# Mutating a Minibinder Against a Hydrogenase Maturation Endopeptidase

Our target was a HyaD/HybD family hydrogenase maturation endopeptidase from Chloroflexota, possibly just one domain of the protein.

Target sequence: MTLETQKCCTLGNILVLGLGNILLQDEGVGVRVVEMLQAEYEFPSDVVIVDGGTLGLELLAYVENAERVVIVDAVEMNRTPGALVRLENSAIPAFITQKLSPHQVGLQDMLALAQLRGQMPRQVVLWGIQGASFDVSLELSPVIAAQVPVLAENVLQELSQWNVAVERIVQSCDSAIVR

The site lay mostly on loops, with a hydrophobic patch at Ile22, Leu23 and Leu24, another at Val136 and Leu138, and acidic residues nearby. We began with a helical minibinder of 65 residues.

Starting binder: MSKYERVRRAALRAAKRALKRKGEYERFIKRHGDEELYRYAIEQLKKDPEFYREFLRIYKEEEKQ

Predicted starting complex, target first:
């Protein structure tokens, strides 16, 4: 439990948003991708990486402050587990309207509200993945765990298209060796 | 009640029990409210195996209902 944060401002021009319920295996894959990104890379200060979990309207300020957003989430598309989909802008709400996941209903409502307020980002991208297993467990299925680095790379490619320079973090043991 | 709702409720109940065991539940709710209780539960599930087992126990008992 955090009494206060060292970061009082977490808004930025570019938003990377991981969604999903980590208690339900592959449904948490979006969160796991952003965890990997935060652990392995340094991002410029105008890039905000958010573990959105199962939040909905609570994400509005993050999205409305951004010009460009990339979201990672598990999606149901009746395809082979691990299959990827890239959706952009208005294709996102149309695609997820058929989802039964509570956080995706919240995402849909949040995006609709941003649109009504005239504050939609210039570009919103969803990288979705067909999950394999949704039992109660913290462990991703092996096939989805193997796709986490692929999704992370897809996110980095979106950032590159937006001219964002991202640096891989040097491991702490390398630092100790040099000193 | 959907699987999503059952999972969330089990996590919240596990968190409530853990905080009550420490004598901290009432203060936690006054300071943070119910929304932060779920975030607390997620943090505990990731780092405390005993908490995870209690969560699973609660979930399985409610599933039988």

Its first, third and fourth helices faced the site. Each variant was built from the best design so far, the incumbent, and compared with it. All structures and binding effects here were computed, and none was measured.

## 1. Ile42Gln

We first had the binder carrying Ile42Gln, which was predicted to underperform the starting design by a wide margin. Ile42, in helix 3, had rested against the target's Ile22 and Leu23, and with glutamine no reliable complex emerged. In this background, a polar amide was perhaps a poor substitute for that hydrophobic contact.

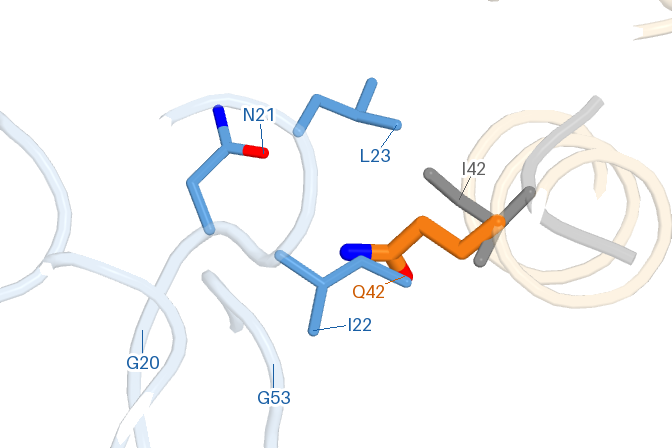
Ile42Gln near target Ile22 and Leu23, with the old side chain gray, the new one orange and target residues blue. These views use one predicted model apiece and draw its polar contacts as dashes; a bond that most other predictions lack is treated as absent in the text.

## 2. Ile29Met

With Ile29Met, predicted affinity roughly matched the incumbent's. Neither side chain at this helix 2 position made lasting contact with the target, so the interface presumably had little to respond to. We kept isoleucine.

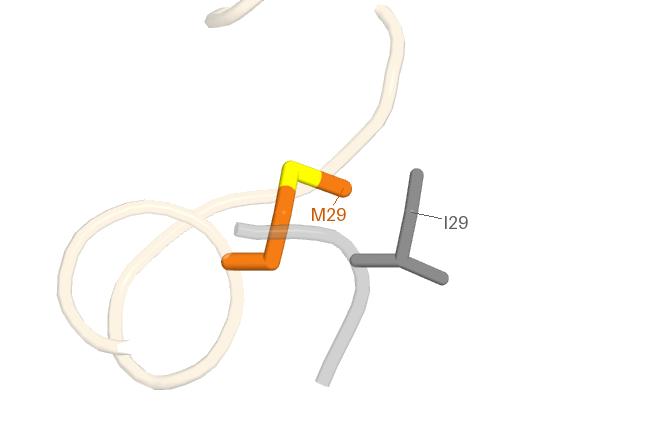
Ile29Met, with no target residue close enough to draw.

## 3. Lys46Ala

Per the model, Lys46Ala probably impaired recognition severely. This helix 3 lysine had done two jobs, lying against the target's Ile22 and forming a salt bridge with its Glu35. Alanine has neither the reach nor the charge, which may be why no dependable binding mode remained. Lysine stayed.

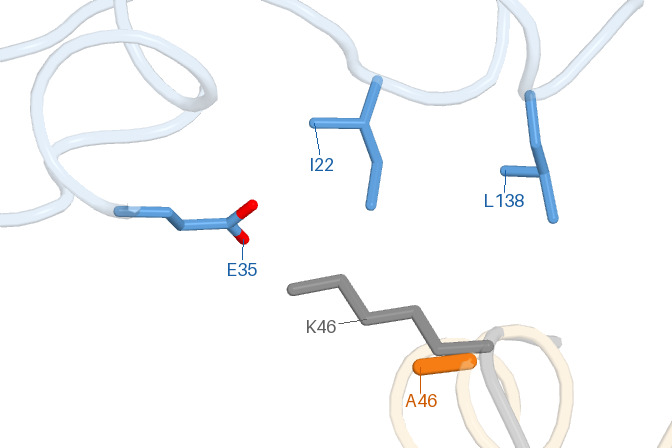
Lys46Ala near target Ile22, Glu35 and Leu138.

## 4. Leu45Pro

Next we modeled Leu45Pro, and it appeared to leave binding about unaffected. Leu45, in helix 3, had touched the target's Leu23, whereas proline met Leu138 as the binder shifted position. The binder's Tyr38 gained a hydrogen bond to target Asn21, and its Arg39 reached target Leu55. Proline usually strains a helix, so these gains may have offset a cost. The incumbent stood.

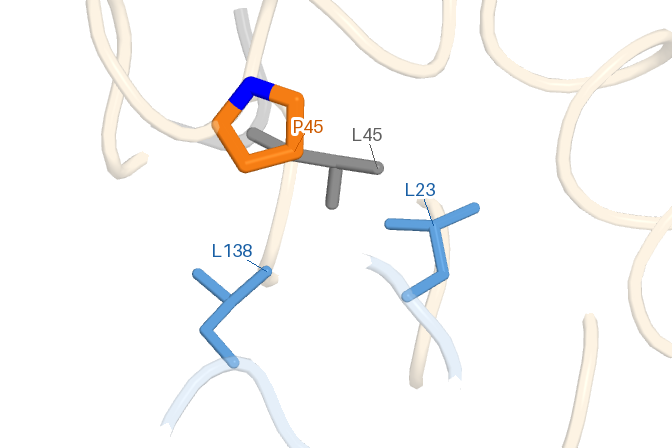
Leu45Pro near target Leu23 and Leu138.

## 5. Leu45Phe

The binder carrying Leu45Phe was predicted to outperform the incumbent, and replaced it. Phenylalanine kept the contact with target Leu23, and the differences came elsewhere. The binder's Glu35 met target Leu55 and its Tyr38 hydrogen-bonded to target Asn21, although its Glu43 came near the like-charged target Asp51. The benefit may have come from how helix 3 settled.

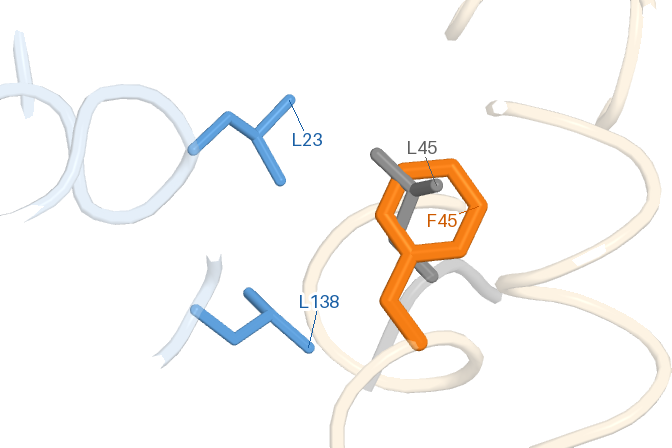
Leu45Phe beside target Leu23 and Leu138.

## 6. Val7Gln

For Val7Gln, computed affinity fell far below the incumbent's. Val7, in helix 1, had nestled against the target's Leu23 and Leu24, and the variant gave no trustworthy complex. An amide there would likely give up water without finding a hydrogen-bonding partner. We kept valine.

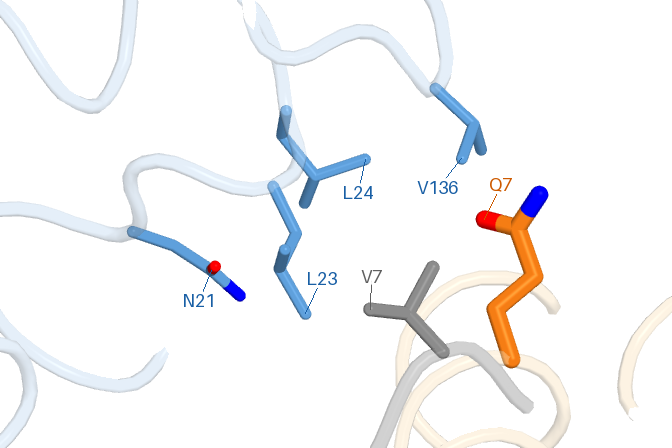
Val7Gln laid onto the incumbent's pose, near target Asn21, Leu23, Leu24 and Val136.

## 7. Lys3Arg

By the model's account, Lys3Arg probably weakened recognition. Both side chains at this helix 1 position hydrogen-bonded to the backbone of target Phe134, but only lysine also leaned on target Leu24. The charge was unchanged, so arginine's broader head may have suited that surface less well. Lysine stayed.

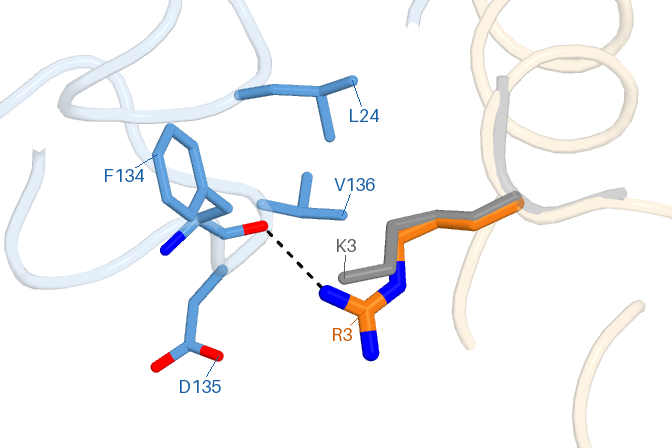
Lys3Arg near target Leu24, Phe134, Asp135 and Val136.

## 8. Val7Asn

When Val7Asn was modeled, it appeared to impair binding drastically. Valine's contacts with target Leu23 and Leu24 again gave way to an uncertain complex. Asparagine is closer to valine in size than glutamine is, which suggested that polarity was the shared problem. The incumbent stood.

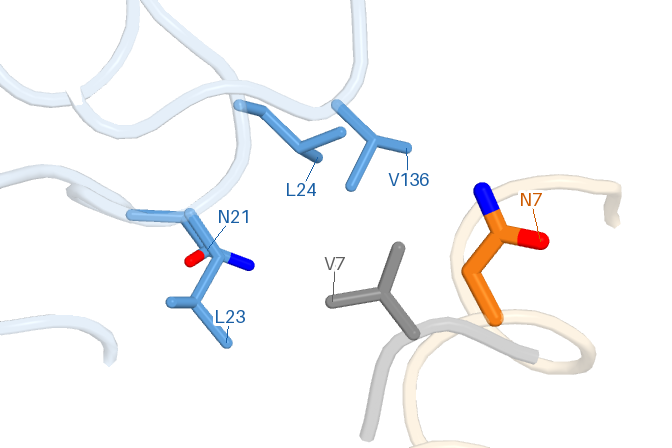
Val7Asn laid onto the incumbent's pose, near target Asn21, Leu23, Leu24 and Val136.

## 9. Phe45Ala

The binder with Phe45Ala was predicted to outperform the incumbent by a large margin, and took its place. Where phenylalanine had pressed on target Leu23, alanine only grazed Leu23 and Leu138. The binder's Glu35 also left target Leu55, and its Tyr38 left target Leu23. These losses did not explain the gain. Alanine favors helices and may have eased the fit, but size alone was no guide, since phenylalanine had beaten leucine.

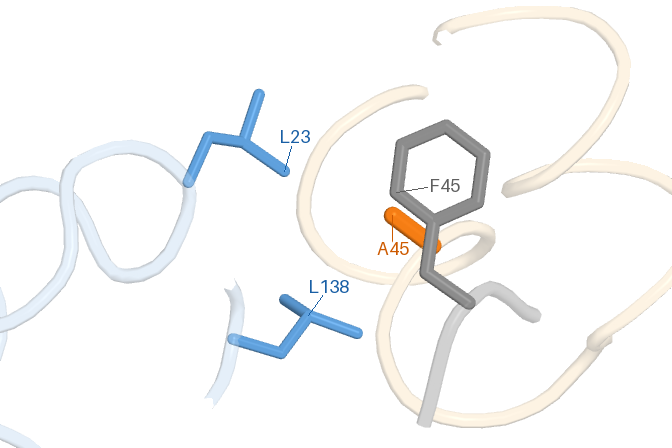
Phe45Ala beside target Leu23 and Leu138.

## 10. Ile42Gln with Ala45 in place

We returned to Ile42Gln, and this time predicted affinity rose, giving a new incumbent. Glutamine preserved isoleucine's contacts with target Ile22 and Leu23 and added a hydrogen bond to target Thr54. The binder's Glu35 moved away from the like-charged target Glu58, while its Tyr4 lost touch with target Ser101.

This sequence differed from our first variant only in having alanine for leucine at position 45. The smaller neighbor, one helical turn away, perhaps let the amide reach a partner. The value of a mutation depended on its surroundings.

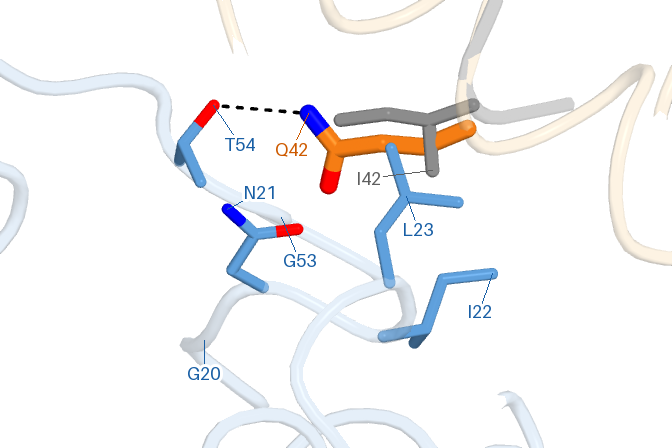
Ile42Gln near target Ile22, Leu23 and Thr54.

## 11. Ile29Met with Gln42 and Ala45 in place

Per the model, Ile29Met probably left recognition intact in this background too. Position 29 still had no persistent contact with the target, before or after, and we kept isoleucine.

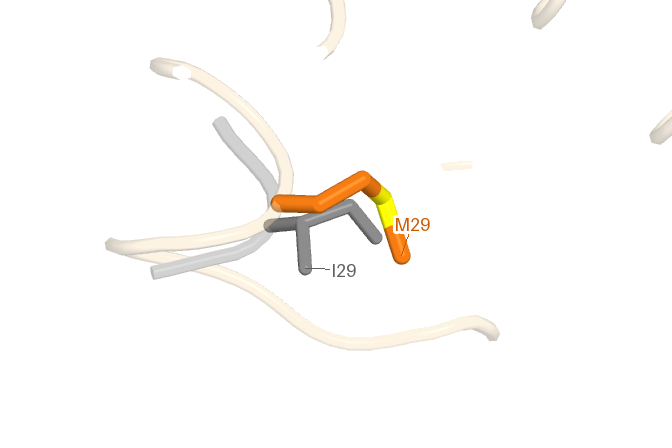
Ile29Met, with no target residue within drawing range.

## 12. Gln42Met

Modeling Gln42Met suggested that binding was essentially unaffected. Methionine gave up the hydrogen bond to target Thr54 but lay against Asn21, Ile22, Leu23 and Thr54, while the binder's Tyr4 gained a hydrogen bond to target Glu27 and touched Ser101 again. Broader packing may have made up for the lost bond. Glutamine stayed.

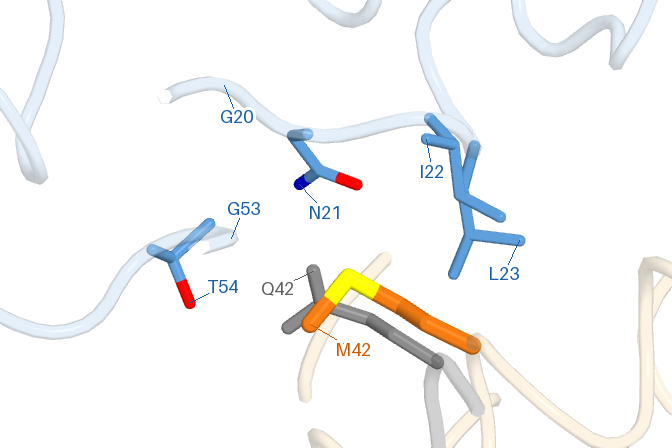
Gln42Met near target Asn21, Ile22, Leu23 and Thr54.

## 13. Lys16Arg

The binder carrying Lys16Arg was expected to bind about as well as the incumbent. This helix 1 position made no sustained target contact with either residue, and the charge was conserved. We left it as lysine.

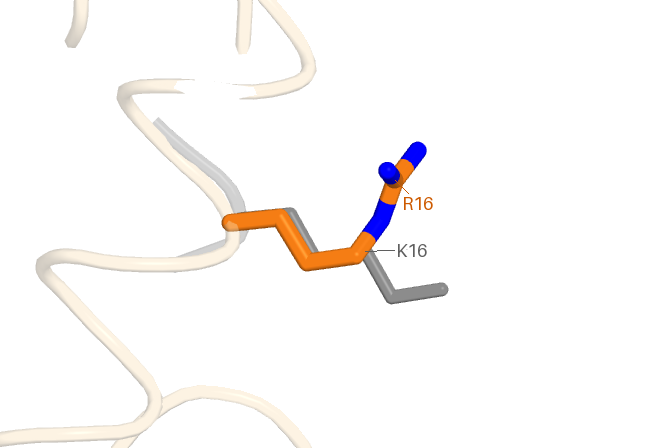
Lys16Arg, with no target residue near enough to draw.

## 14. Arg39Lys and Glu43Ile

With Arg39Lys and Glu43Ile together, both in helix 3, computed affinity increased, and the variant became the incumbent. Like arginine, Lys39 hydrogen-bonded to the backbone of target Asp51 and touched Leu55, but it also lay along Asp51, Gly52 and Gly53. The binder's Tyr4 gained a hydrogen bond to target Glu27.

Position 43 had no stable contact before or after, though removing an acid near an acidic surface could have helped. So could the slimmer lysine's fit against the glycines, and we could not separate the two.

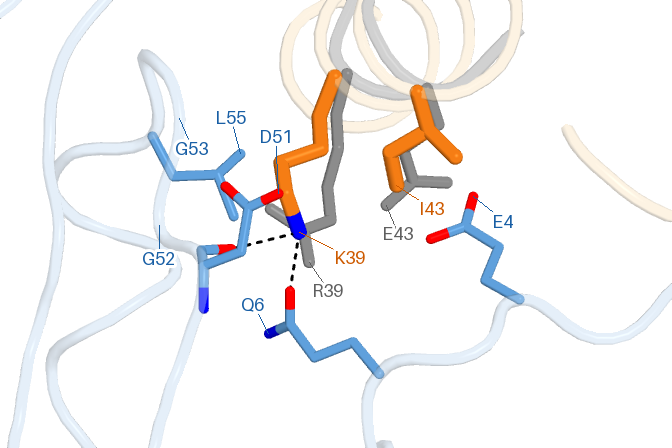
Arg39Lys and Glu43Ile near target Asp51, Gly52, Gly53 and Leu55.

## 15. Glu36Gln and Tyr38Ala

According to the model, Glu36Gln with Tyr38Ala, again in helix 3, probably impaired recognition. Glutamine removed a negative charge near target Glu58 and only brushed target Leu3 and Leu55. Tyr38 had hydrogen-bonded to target Asn21 and rested on Thr54, whereas alanine scarcely reached Thr54.

The binder's Gln42 gained contact with target Asn21 and a hydrogen bond to the Ile22 backbone. However, its Tyr4 lost the bond to target Glu27, and its Lys39 left target Gly52 and Gly53. Losing the tyrosine was a plausible cause, though unproven. Neither mutation was kept.

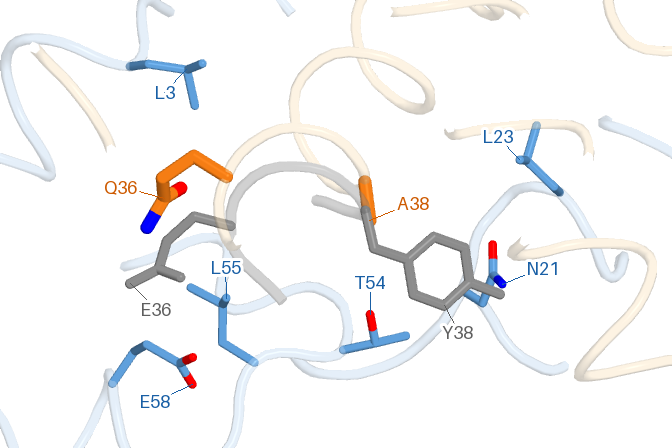
Glu36Gln and Tyr38Ala near target Leu3, Asn21, Thr54, Leu55 and Glu58.

## 16. Glu36Asp

We then modeled Glu36Asp, which appeared to leave binding much as it was. The shorter acid no longer sat close to target Glu58 and touched target Leu3 instead, while the binder's Gln42 gained a hydrogen bond to the backbone of target Thr54. The like-charge approach had apparently cost little, and glutamate stayed.

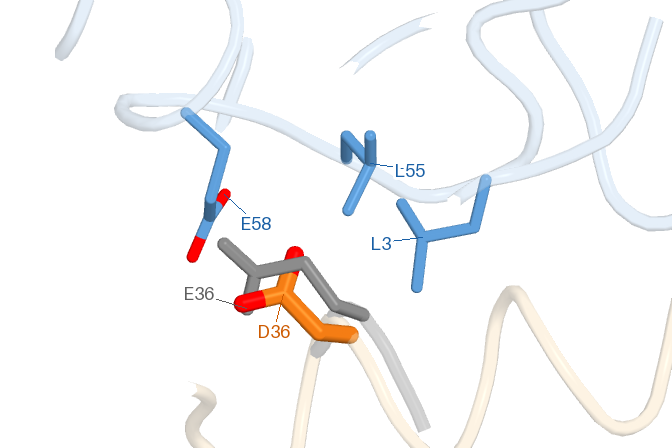
Glu36Asp near target Leu3, Leu55 and Glu58.

## 17. Lys46Arg

The binder with Lys46Arg was predicted to roughly match the incumbent. By now lysine lay against target Ile22 and Glu35 and formed salt bridges with Glu35 and Asp51. Arginine kept the Ile22 contact and the Glu35 bridge, but lost Asp51 and met the like-charged target Arg32. Set beside the alanine result, this suggested that a long, positive side chain was what mattered. We kept lysine.

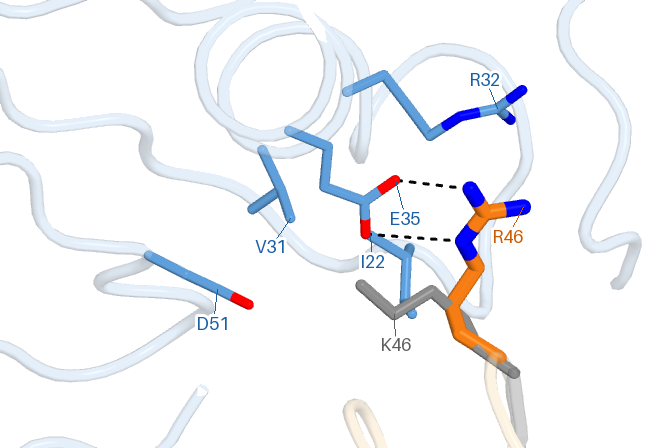
Lys46Arg near target Ile22, Arg32, Glu35 and Asp51.

## 18. Tyr38Phe and Lys39Arg

For Tyr38Phe with Lys39Arg, predicted affinity decreased. Phenylalanine still rested on target Thr54 but had no hydroxyl for Asn21. Arginine kept the bond to the target Asp51 backbone and the Leu55 contact, but lost the close fit along Asp51, Gly52 and Gly53.

Elsewhere, the binder's Lys3 gained a salt bridge with target Asp135, its Tyr4 lost target Leu24 and Glu27, and its Glu35 left target Glu58. Either mutation could have been responsible, and neither was kept.

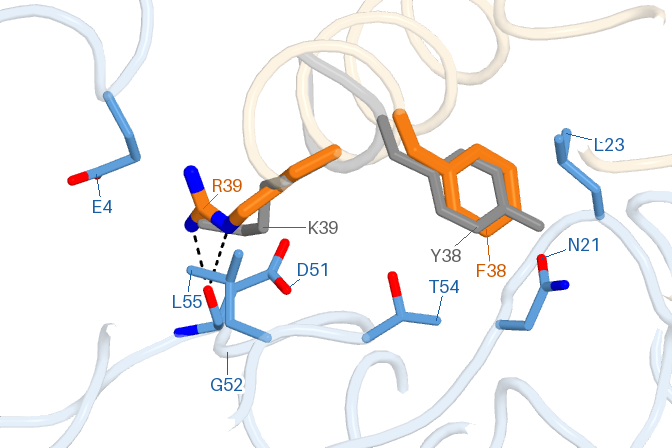
Tyr38Phe and Lys39Arg near target Asn21, Asp51, Gly52, Thr54 and Leu55.

## What the target wanted

The best design was variant 14, which differed from the start by Arg39Lys, Ile42Gln, Glu43Ile and Leu45Ala. It was predicted to bind far better than the starting binder, with a confidently modeled interface.

Final binder: MSKYERVRRAALRAAKRALKRKGEYERFIKRHGDEELYKYAQIQAKKDPEFYREFLRIYKEEEKQ

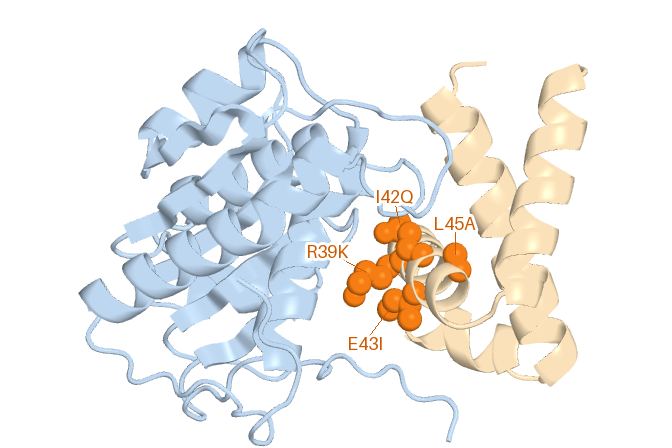
The final complex, with the target pale blue, the binder pale orange and side chains that differ from the start as orange spheres.

The predictions favored a hydrophobic center with polar anchors around it. In helix 1, that meant nonpolar Val7 against target Leu23 and Leu24, and Lys3 bridging target Leu24 and the Phe134 backbone. The binder's Tyr4 met target Leu24, Glu27 and Pro102, and its helix 4 aromatics, Tyr52, Phe55 and Tyr59, covered target Leu23, Val136 and Leu138, though none of these was mutated.

In helix 3, the predictions favored alanine at 45 and, alongside it, glutamine or methionine at 42, over target Ile22, Leu23 and Thr54. Position 46 called for lysine or arginine, reaching target Ile22 and Glu35. Tyr38 facing target Asn21, Lys39 along the target's glycines and Ile43 were supported only by paired mutations. Conservative swaps at binder positions 16, 29 and 36 made little difference.

The changes to avoid, by these predictions, were an amide at position 7, arginine at 3, alanine at 46, and glutamine at 42 while leucine still occupied 45.